A protein surface of hydrophobic side chains and exposed backbone poses two chemical problems: a binder has to cover the greasy parts and still give the backbone hydrogen-bond partners. Here the surface belongs to a redoxin family protein from Actinomycetes, and the binder is a nanobody. None of these binders was made or assayed; all structures and outcomes are computed.

Target: MPIARLRATDGSVVDLSDLPMGRTVVFVYPRTARPGRPMPPGWDEVVGARGCTAELCGIRDFSTRLRDSGAAGIYGLSAQDAAYQSEAAARLDLDYPLLADPTRQVGRALGLPTLTVSGTTAYRRLTLVAQDGVIEYVFHPVPAPESHAEEVARWLTARRRGGRSGRGRSRPAPDGPTA

Starting nanobody: QVQLVESGGGLVQAGGSLRLSCAASGRNVGLIVMGWYRQAPGKQRELVAAIRLFEGTAYGDFVKGRFTISRGNAKNTVYLQMNSLSVEDTAVYYCAAQVMRLGKGPSIEEKSFDYWGQGTQVTVSS

The predicted pose of the binder on its target:
């Protein structure tokens, strides 16, 4: 039963409860800046609010490395609406989809932390790593958004090397989750 | 596979305090909820306390105010500070954890917990 079907910037609709087999990385981010549109007053003073453009560009720059390290799916996720995310994806030339959650369906279902600045509520920055739909790791807090994609790639590489024994089964009884 | 190992149980006099610890080890999995259940002889297992990864705690009605649940800095360790203990608190205390899943929200229902520890005995003497 899906929690949410989210519009993606590549034109698809993504159901996070029914993702393809493999490891998926979801980069949850607060809010991108858009040229000509001011951020909410006080945004730059809230710990963890800044850095979305740097994070998204870092993911683009490291996307091949993330995929080579085992990420079968890469998504950004925010509470910004689809039009806002489409502008960001086009302007930043992103090679991975952003998922729009403007009613915060996913965050409410998962209990994701939020921040509120001048009446605007956004998700706090975090990253979810799922293997076959089960979260295997959560990056939170993310203190350095500009280098976070590399951090995730290093984590993925370490998991592939250290987690290989017994791989080949996904049922809960024999080997446990992942790898 | 996640293993939950409890510690800190033992014998304590009524009115005393005890601190339980539970550490998760094994594969890294996002544990969206960790908590404590207890079972006294002849009784059903009951919720003592639960804590979410991001925010939020819940307590069984009988322990509110006397016990405090917290998570350690590593996020895969949970503690239960138990104060003002009485003989009715004598039980085996079990650590439990729920894995975070995309598309499924956290729950504190007993059936929603994926992993259980072996339990640690707490005995309160009068």
């Amino acid at each position: 039963m899906p929690i949410a079907r989210l519009r993606a910037t590549d034109g698809s609709v993504v159901d996070l409860s029914d993702l393809p087999m493999g490891r998926t990385v979801v980069f949850v981010y607060p809010r991108t800046a858009r040229p000509g549109r001011p951020m909410p007053p006080g945004w730059d003073e809230v710990v963890g609010a800044r850095g979305c453009t740097a994070e998204l560009c870092g993911i683009r720059d490291f996307s091949t490395r993330l995929r080579d390290s085992g990420a079968a799916g890469i998504y950004g996720l925010s509470a910004q609406d689809a039009a806002y995310q489409s502008e960001a994806a086009a302007r930043l030339d992103l090679d991975y989809p952003l998922l729009a959650d403007p009613t915060r369906q996913v965050g409410r279902a998962l209990g994701l932390p939020t921040l509120t600045v001048s009446g605007t509520t956004a998700y706090r920055r975090l990253t979810l790593v799922a293997q076959d739909g089960v979260i295997e790791y959560v990056f939170h807090p993310v203190p350095a958004p500009e280098s976070h994609a590399e951090e995730v790639a290093r984590w993925l590489t370490a998991r592939r090397r250290g987690g290989r024994s017994g791989r080949g089964r996904s049922r809960p009884a024999p080997d446990g989750p992942t790898a | 596979q996640v293993q939950l190992v409890e510690s800190g149980g033992g014998l304590v006099q009524a009115g005393g305090s005890l601190r339980l610890s539970c550490a998760a080890s094994g594969r890294n999995v996002g544990l969206i909820v960790m908590g404590w259940y207890r079972q006294a002889p002849g009784k059903q297992r009951e919720l003592v306390a639960a804590i979410r990864l991001f925010e939020g705690t819940a307590y069984g009605d009988f322990v509110k105010g006397r016990f405090t649940i917290s998570r350690g800095n590593a996020k895969n360790t949970v503690y239960l500070q138990m104060n003002s203990l009485s003989v009715e608190d004598t039980a085996v205390y079990y650590c439990a954890a729920q894995v975070m899943r995309l598309g499924k929200g956290p729950s504190i229902e007993e059936k929603s917990f994926d992993y259980w520890g072996q339990g640690t005995q707490v005995t309160v003497s009068s």

Numbering runs sequentially along each chain, with no antibody scheme. Each variant is built on and compared with the working design, the best so far.

## Leucine at 103

What does G103L do in the binder's CDR3 loop? The modelled interaction stays about the same. Glycine only grazes the target, while leucine rests against its A4 and S17. The added contact brings no clear benefit, so glycine stays.

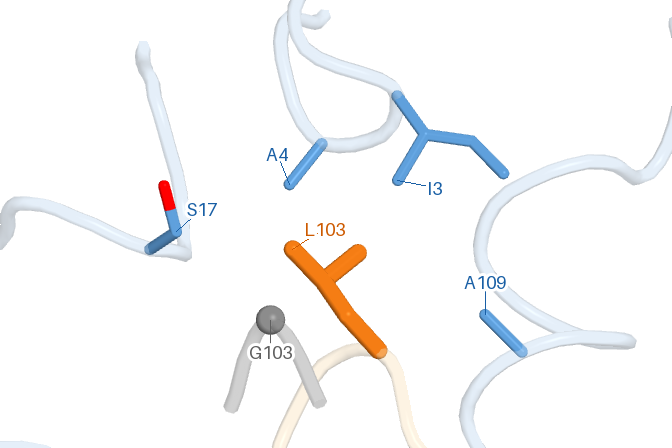
G103L near target I3, A4, S17 and A109, with the old residue gray, the new one orange and the target blue. Dashes in these pictures mark polar contacts in a single prediction; the text goes by what most predictions agree on, which may be fewer bonds.

## Two aromatic positions

How does F54A/Y115K fare? The modelled interface deteriorates sharply. In CDR2, F54 lies against target L112, P113, L126, V138 and H140, whereas CDR3's Y115 makes no lasting contact. The variant cannot be placed reliably on the target. Losing the F54 ring is the likelier cause, though the swaps are not separated.

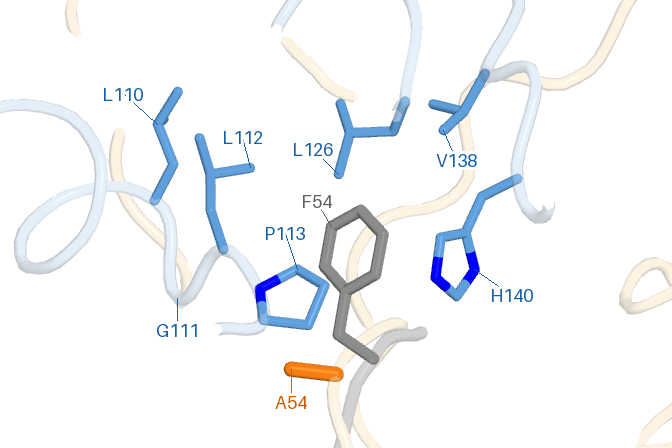
F54A, overlaid on the earlier pose, beside target L112, P113, L126, V138 and H140.

## Tyrosine at 102

What about L102Y in CDR3? The modelled interaction gets weaker. Leucine sits among target L16, A130 and I135, and its backbone hydrogen-bonds to that of G133. Tyrosine yields no dependable binding geometry, perhaps because its hydroxyl-tipped ring suits this hydrophobic pocket poorly.

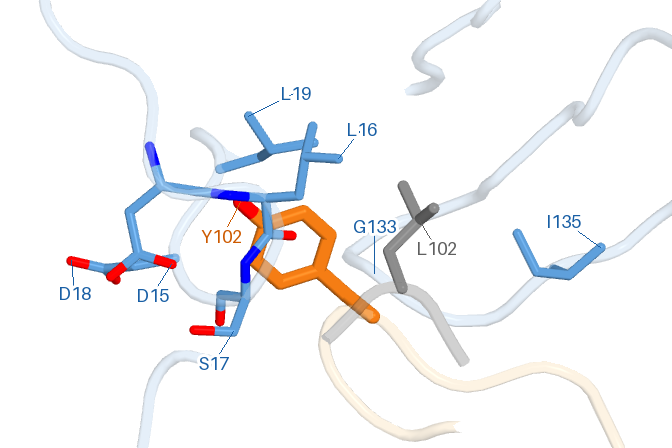
L102Y, overlaid on the earlier pose, near target L16, L19, G133 and I135.

## Aspartate at 102

And a charge there, with L102D? This also weakens the modelled interaction and leaves the binder's placement uncertain. Aspartate is close to leucine in shape, but burying its carboxylate would probably cost hydration with little in return.

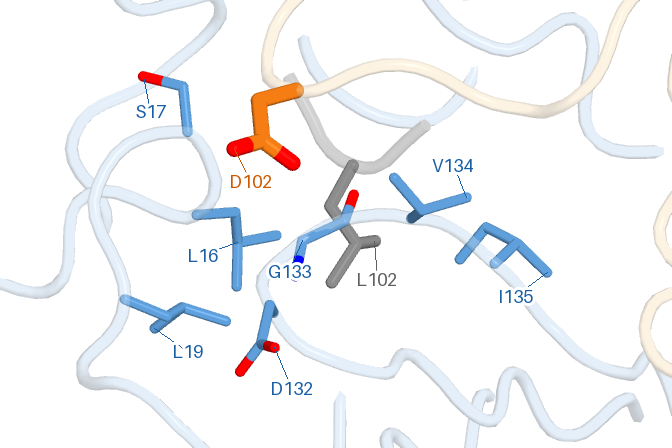
L102D, overlaid on the earlier pose, near target L16, D132, G133 and I135.

## Valine at 102

How does the smaller hydrocarbon of L102V compare? The modelled interface deteriorates, again without a trustworthy pose. Valine is shorter and branches next to the backbone, so it may not reach leucine's partners. L102 stays.

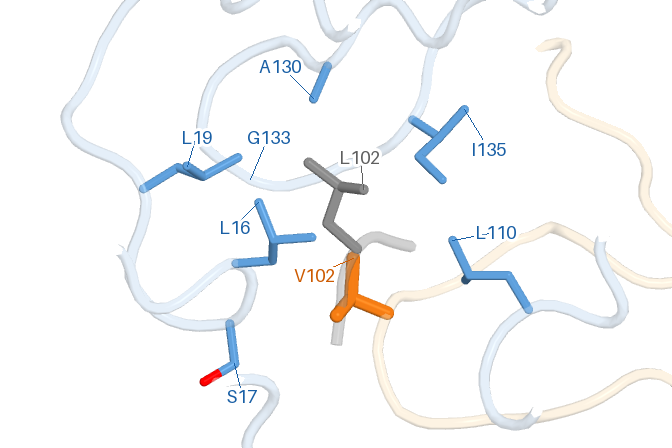
L102V among target L16, L19, A130 and I135.

## Glycine at 55

What follows from E55G in CDR2? The modelled interaction gets stronger, and this becomes the working design. Neither residue holds a steady target contact, so the cause is unclear; removing a charge or loosening the loop beside F54 may help. Elsewhere, binder G103 gains a backbone hydrogen bond with target I3, while K75 loses its bond to target H140 and M100 leaves target L128.

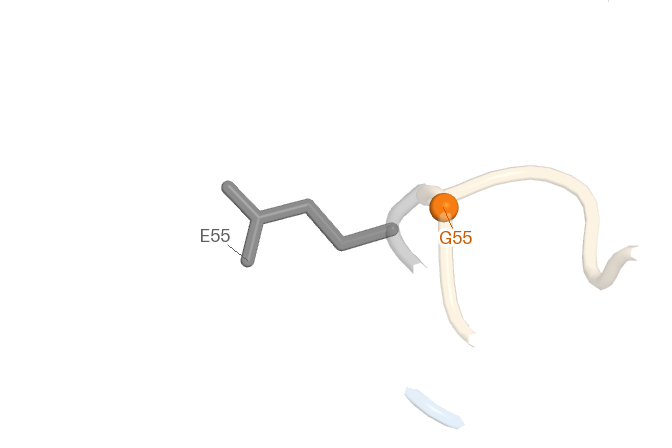
E55G, with no target residue near enough to draw.

## Arginine at 54

What happens with F54R? The modelled interaction becomes much weaker. Phenylalanine covers target L112, P113, L126 and H140, but with arginine no convincing pose emerges. A flexible, charged side chain is probably a poor substitute for a ring on this largely nonpolar patch.

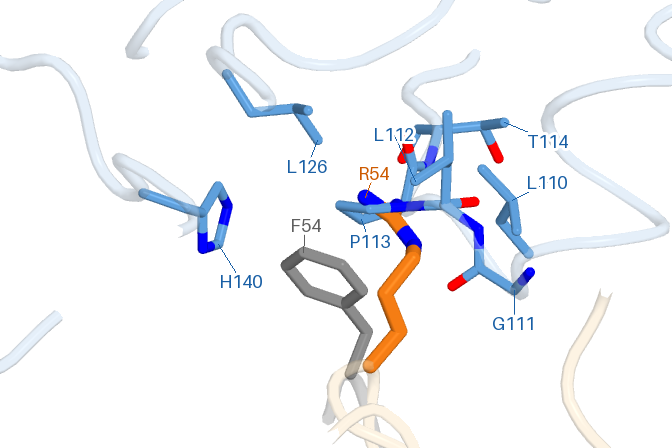
F54R, overlaid on the earlier pose, facing target L112, P113, L126 and H140.

## Methionine at 28

Does N28M in CDR1 make a difference? Yes, the modelled interface deteriorates. Asparagine lies against target E136, whereas methionine reaches Y137, W155 and R159, and the binder shifts. Despite some new contacts elsewhere, binder G103 and G105 lose their backbone bonds to target I3 and M1, which may outweigh the gains.

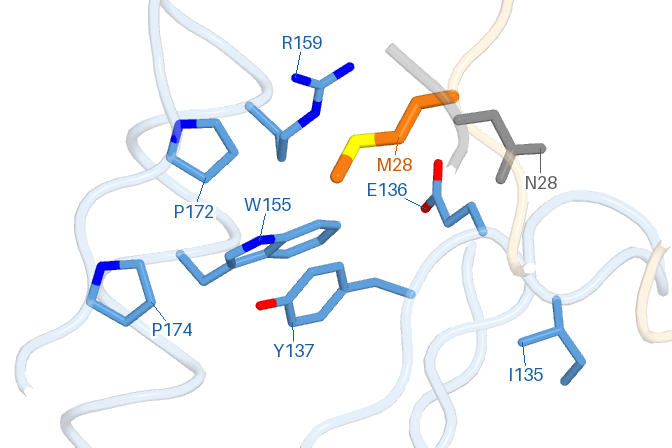
N28M near target E136, Y137, W155 and R159.

## Positions 30 and 106

What does G30A/P106S do across CDR1 and CDR3? The modelled interface improves, and both swaps are kept. Proline only brushes target A109, while serine, which offers a backbone NH and a hydroxyl, bonds to that residue's backbone through both main chain and side chain. Binder A30 gives up glycine's faint contacts.

As the pose shifts, binder L102 trades target I135 for T24 and V26, L53 leaves target V138, and R27 moves away from the like charge of target R159. Neither swap can be credited alone.

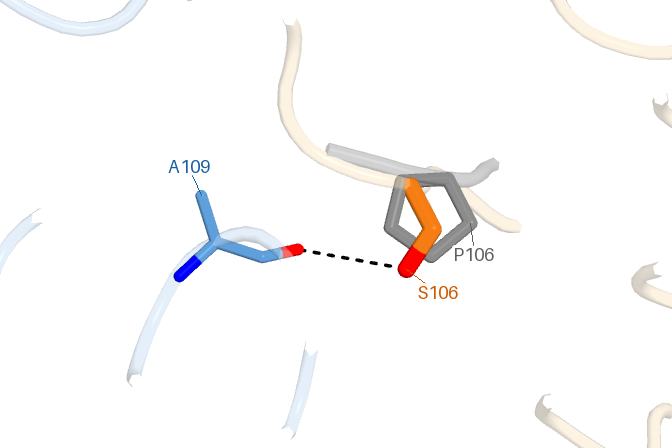
P106S beside target A109.

## Lysine at 101

Does R101K in CDR3 matter? The modelled interaction is essentially unchanged, so arginine remains. Both long, positive side chains lean on target V134. Binder F54 loses its contact with target H140, without evident overall cost.

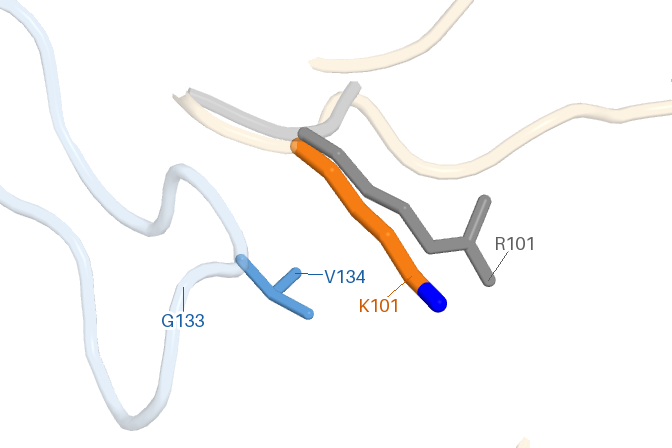
R101K beside target G133 and V134.

## Phenylalanine at 103

Where does G103F lead? To a weaker modelled interaction. The ring meets target L16, V26, V106 and L110, but glycine's backbone bond to target I3 disappears, as does binder F54's contact with target H140. Since leucine was tolerated in the starting design, the trouble may lie in accommodating this particular ring.

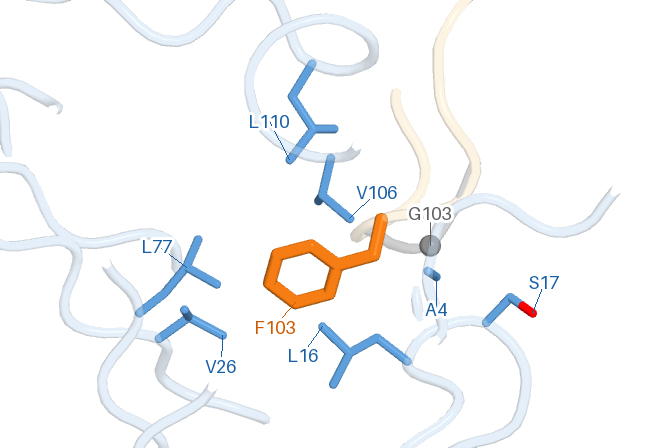
G103F among target L16, V26, V106 and L110.

## Phenylalanine at 102

How does L102F turn out? The modelled interface deteriorates. Phenylalanine keeps the bond to target G133 and most of leucine's partners, dropping T24 and adding L19, L110 and L128. Binder F54 again leaves target H140. The contacts alone do not explain the result, but all four replacements suggest a pocket suited to leucine's shape and nonpolar character.

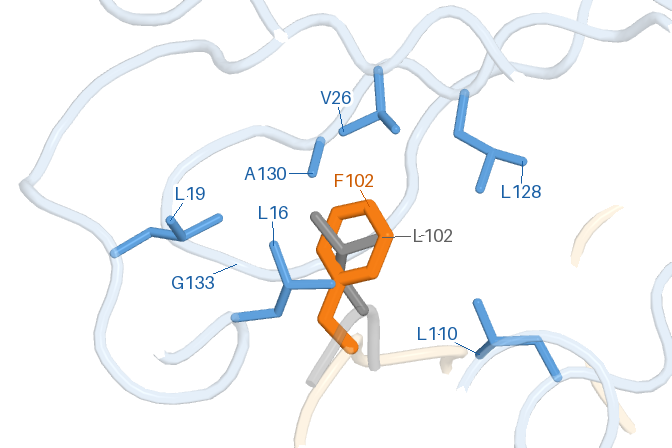
L102F among target L16, L19, V26, L110, L128 and A130.

## Serine at 101

What comes of removing a charge with R101S? The modelled interface holds about level, and the working design stands. Serine only skims target V134, where arginine rested, while binder L102 regains target I135. Neither length nor charge seems essential here.

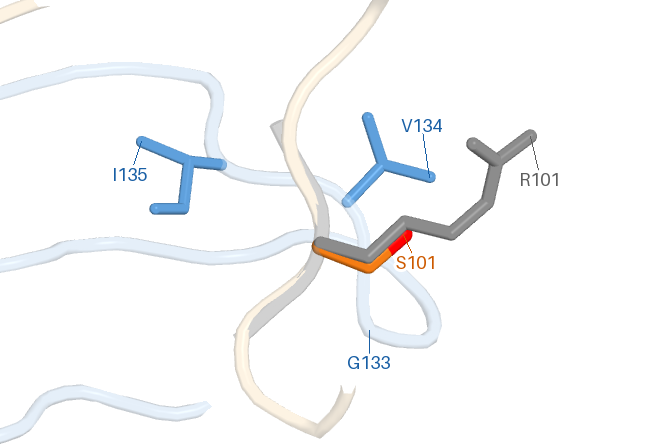
R101S near target G133, V134 and I135.

## Threonine at 28

What is the effect of N28T? The modelled interaction strengthens, and the swap is carried forward. Asparagine has no persistent contact in the working design, and threonine only lightly meets target E136 and R159, so the benefit is probably indirect.

Threonine's branched side chain may settle CDR1: binder A30 now packs against target I135 and bonds to its backbone, and I32 reaches target L110. In exchange, binder L31 leaves target V138, L102 leaves target T24, and S106 loses its side-chain bond.

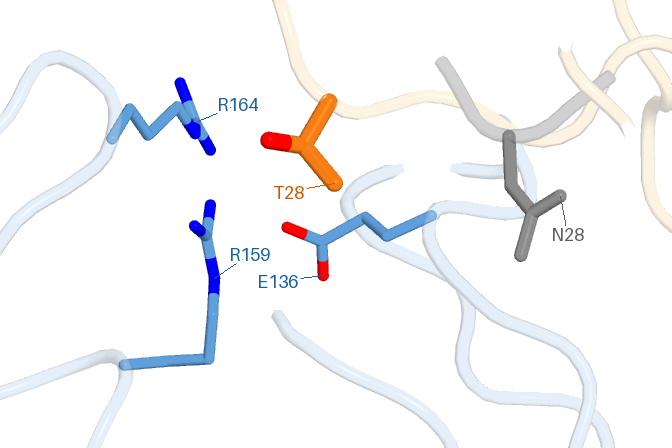
N28T, with the old binder overlaid on the new pose, near target E136, R159 and R164.

## Tryptophan at 100

How does CDR3 take M100W? The modelled interaction gets weaker. Methionine contacts target L110 and I135 and pairs with the I135 backbone. Tryptophan keeps all this and adds target L112, L128 and V138, but binder I32 and F54 lose target L110 and G111, respectively. The large ring may crowd its neighbours.

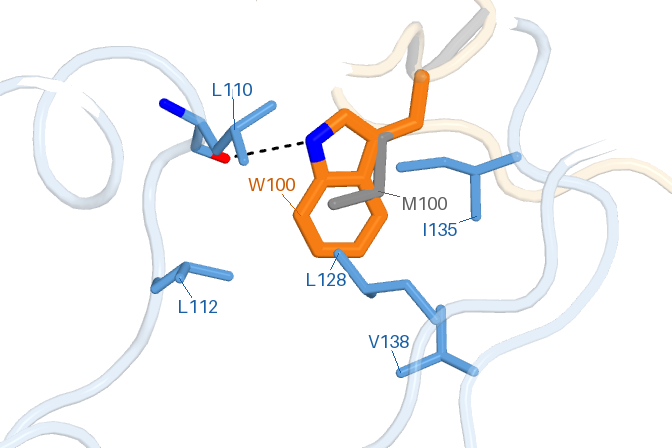
M100W among target L110, L112, L128, I135 and V138.

## What this target asks of a binder

The best design carries N28T/G30A/E55G/P106S, and its modelled interaction is much stronger than that of the start.

Final nanobody: QVQLVESGGGLVQAGGSLRLSCAASGRTVALIVMGWYRQAPGKQRELVAAIRLFGGTAYGDFVKGRFTISRGNAKNTVYLQMNSLSVEDTAVYYCAAQVMRLGKGSSIEEKSFDYWGQGTQVTVSS

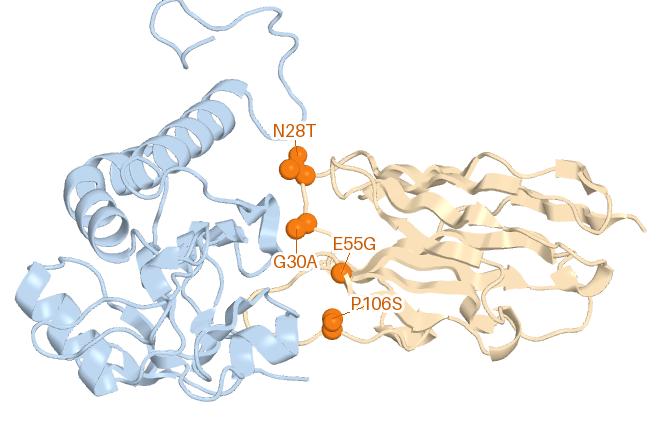
The final complex, with the target pale blue, the binder pale orange and the side chains that differ from the start as orange spheres.

The predictions favor hydrophobic side chains of specific sizes: phenylalanine at binder position 54 over target L112, P113 and L126; methionine at 100 against target L110 and I135; and leucine at 102 among target L16, V26 and A130. Around them, the backbones of binder residues 30 and 100 bond to target I135, while those of 102, 105 and 106 bond to target G133, M1 and A109, respectively.

At the margins, the models prefer small residues: threonine at 28, glycine at 55, and alanine at 30 together with serine at 106. Position 101 accepts arginine, lysine or serine. The predictions argue against charge at 54 or 102, a shorter side chain at 102, methionine at 28, and aromatic rings at 100, 102 or 103, even when those rings touch more of the target.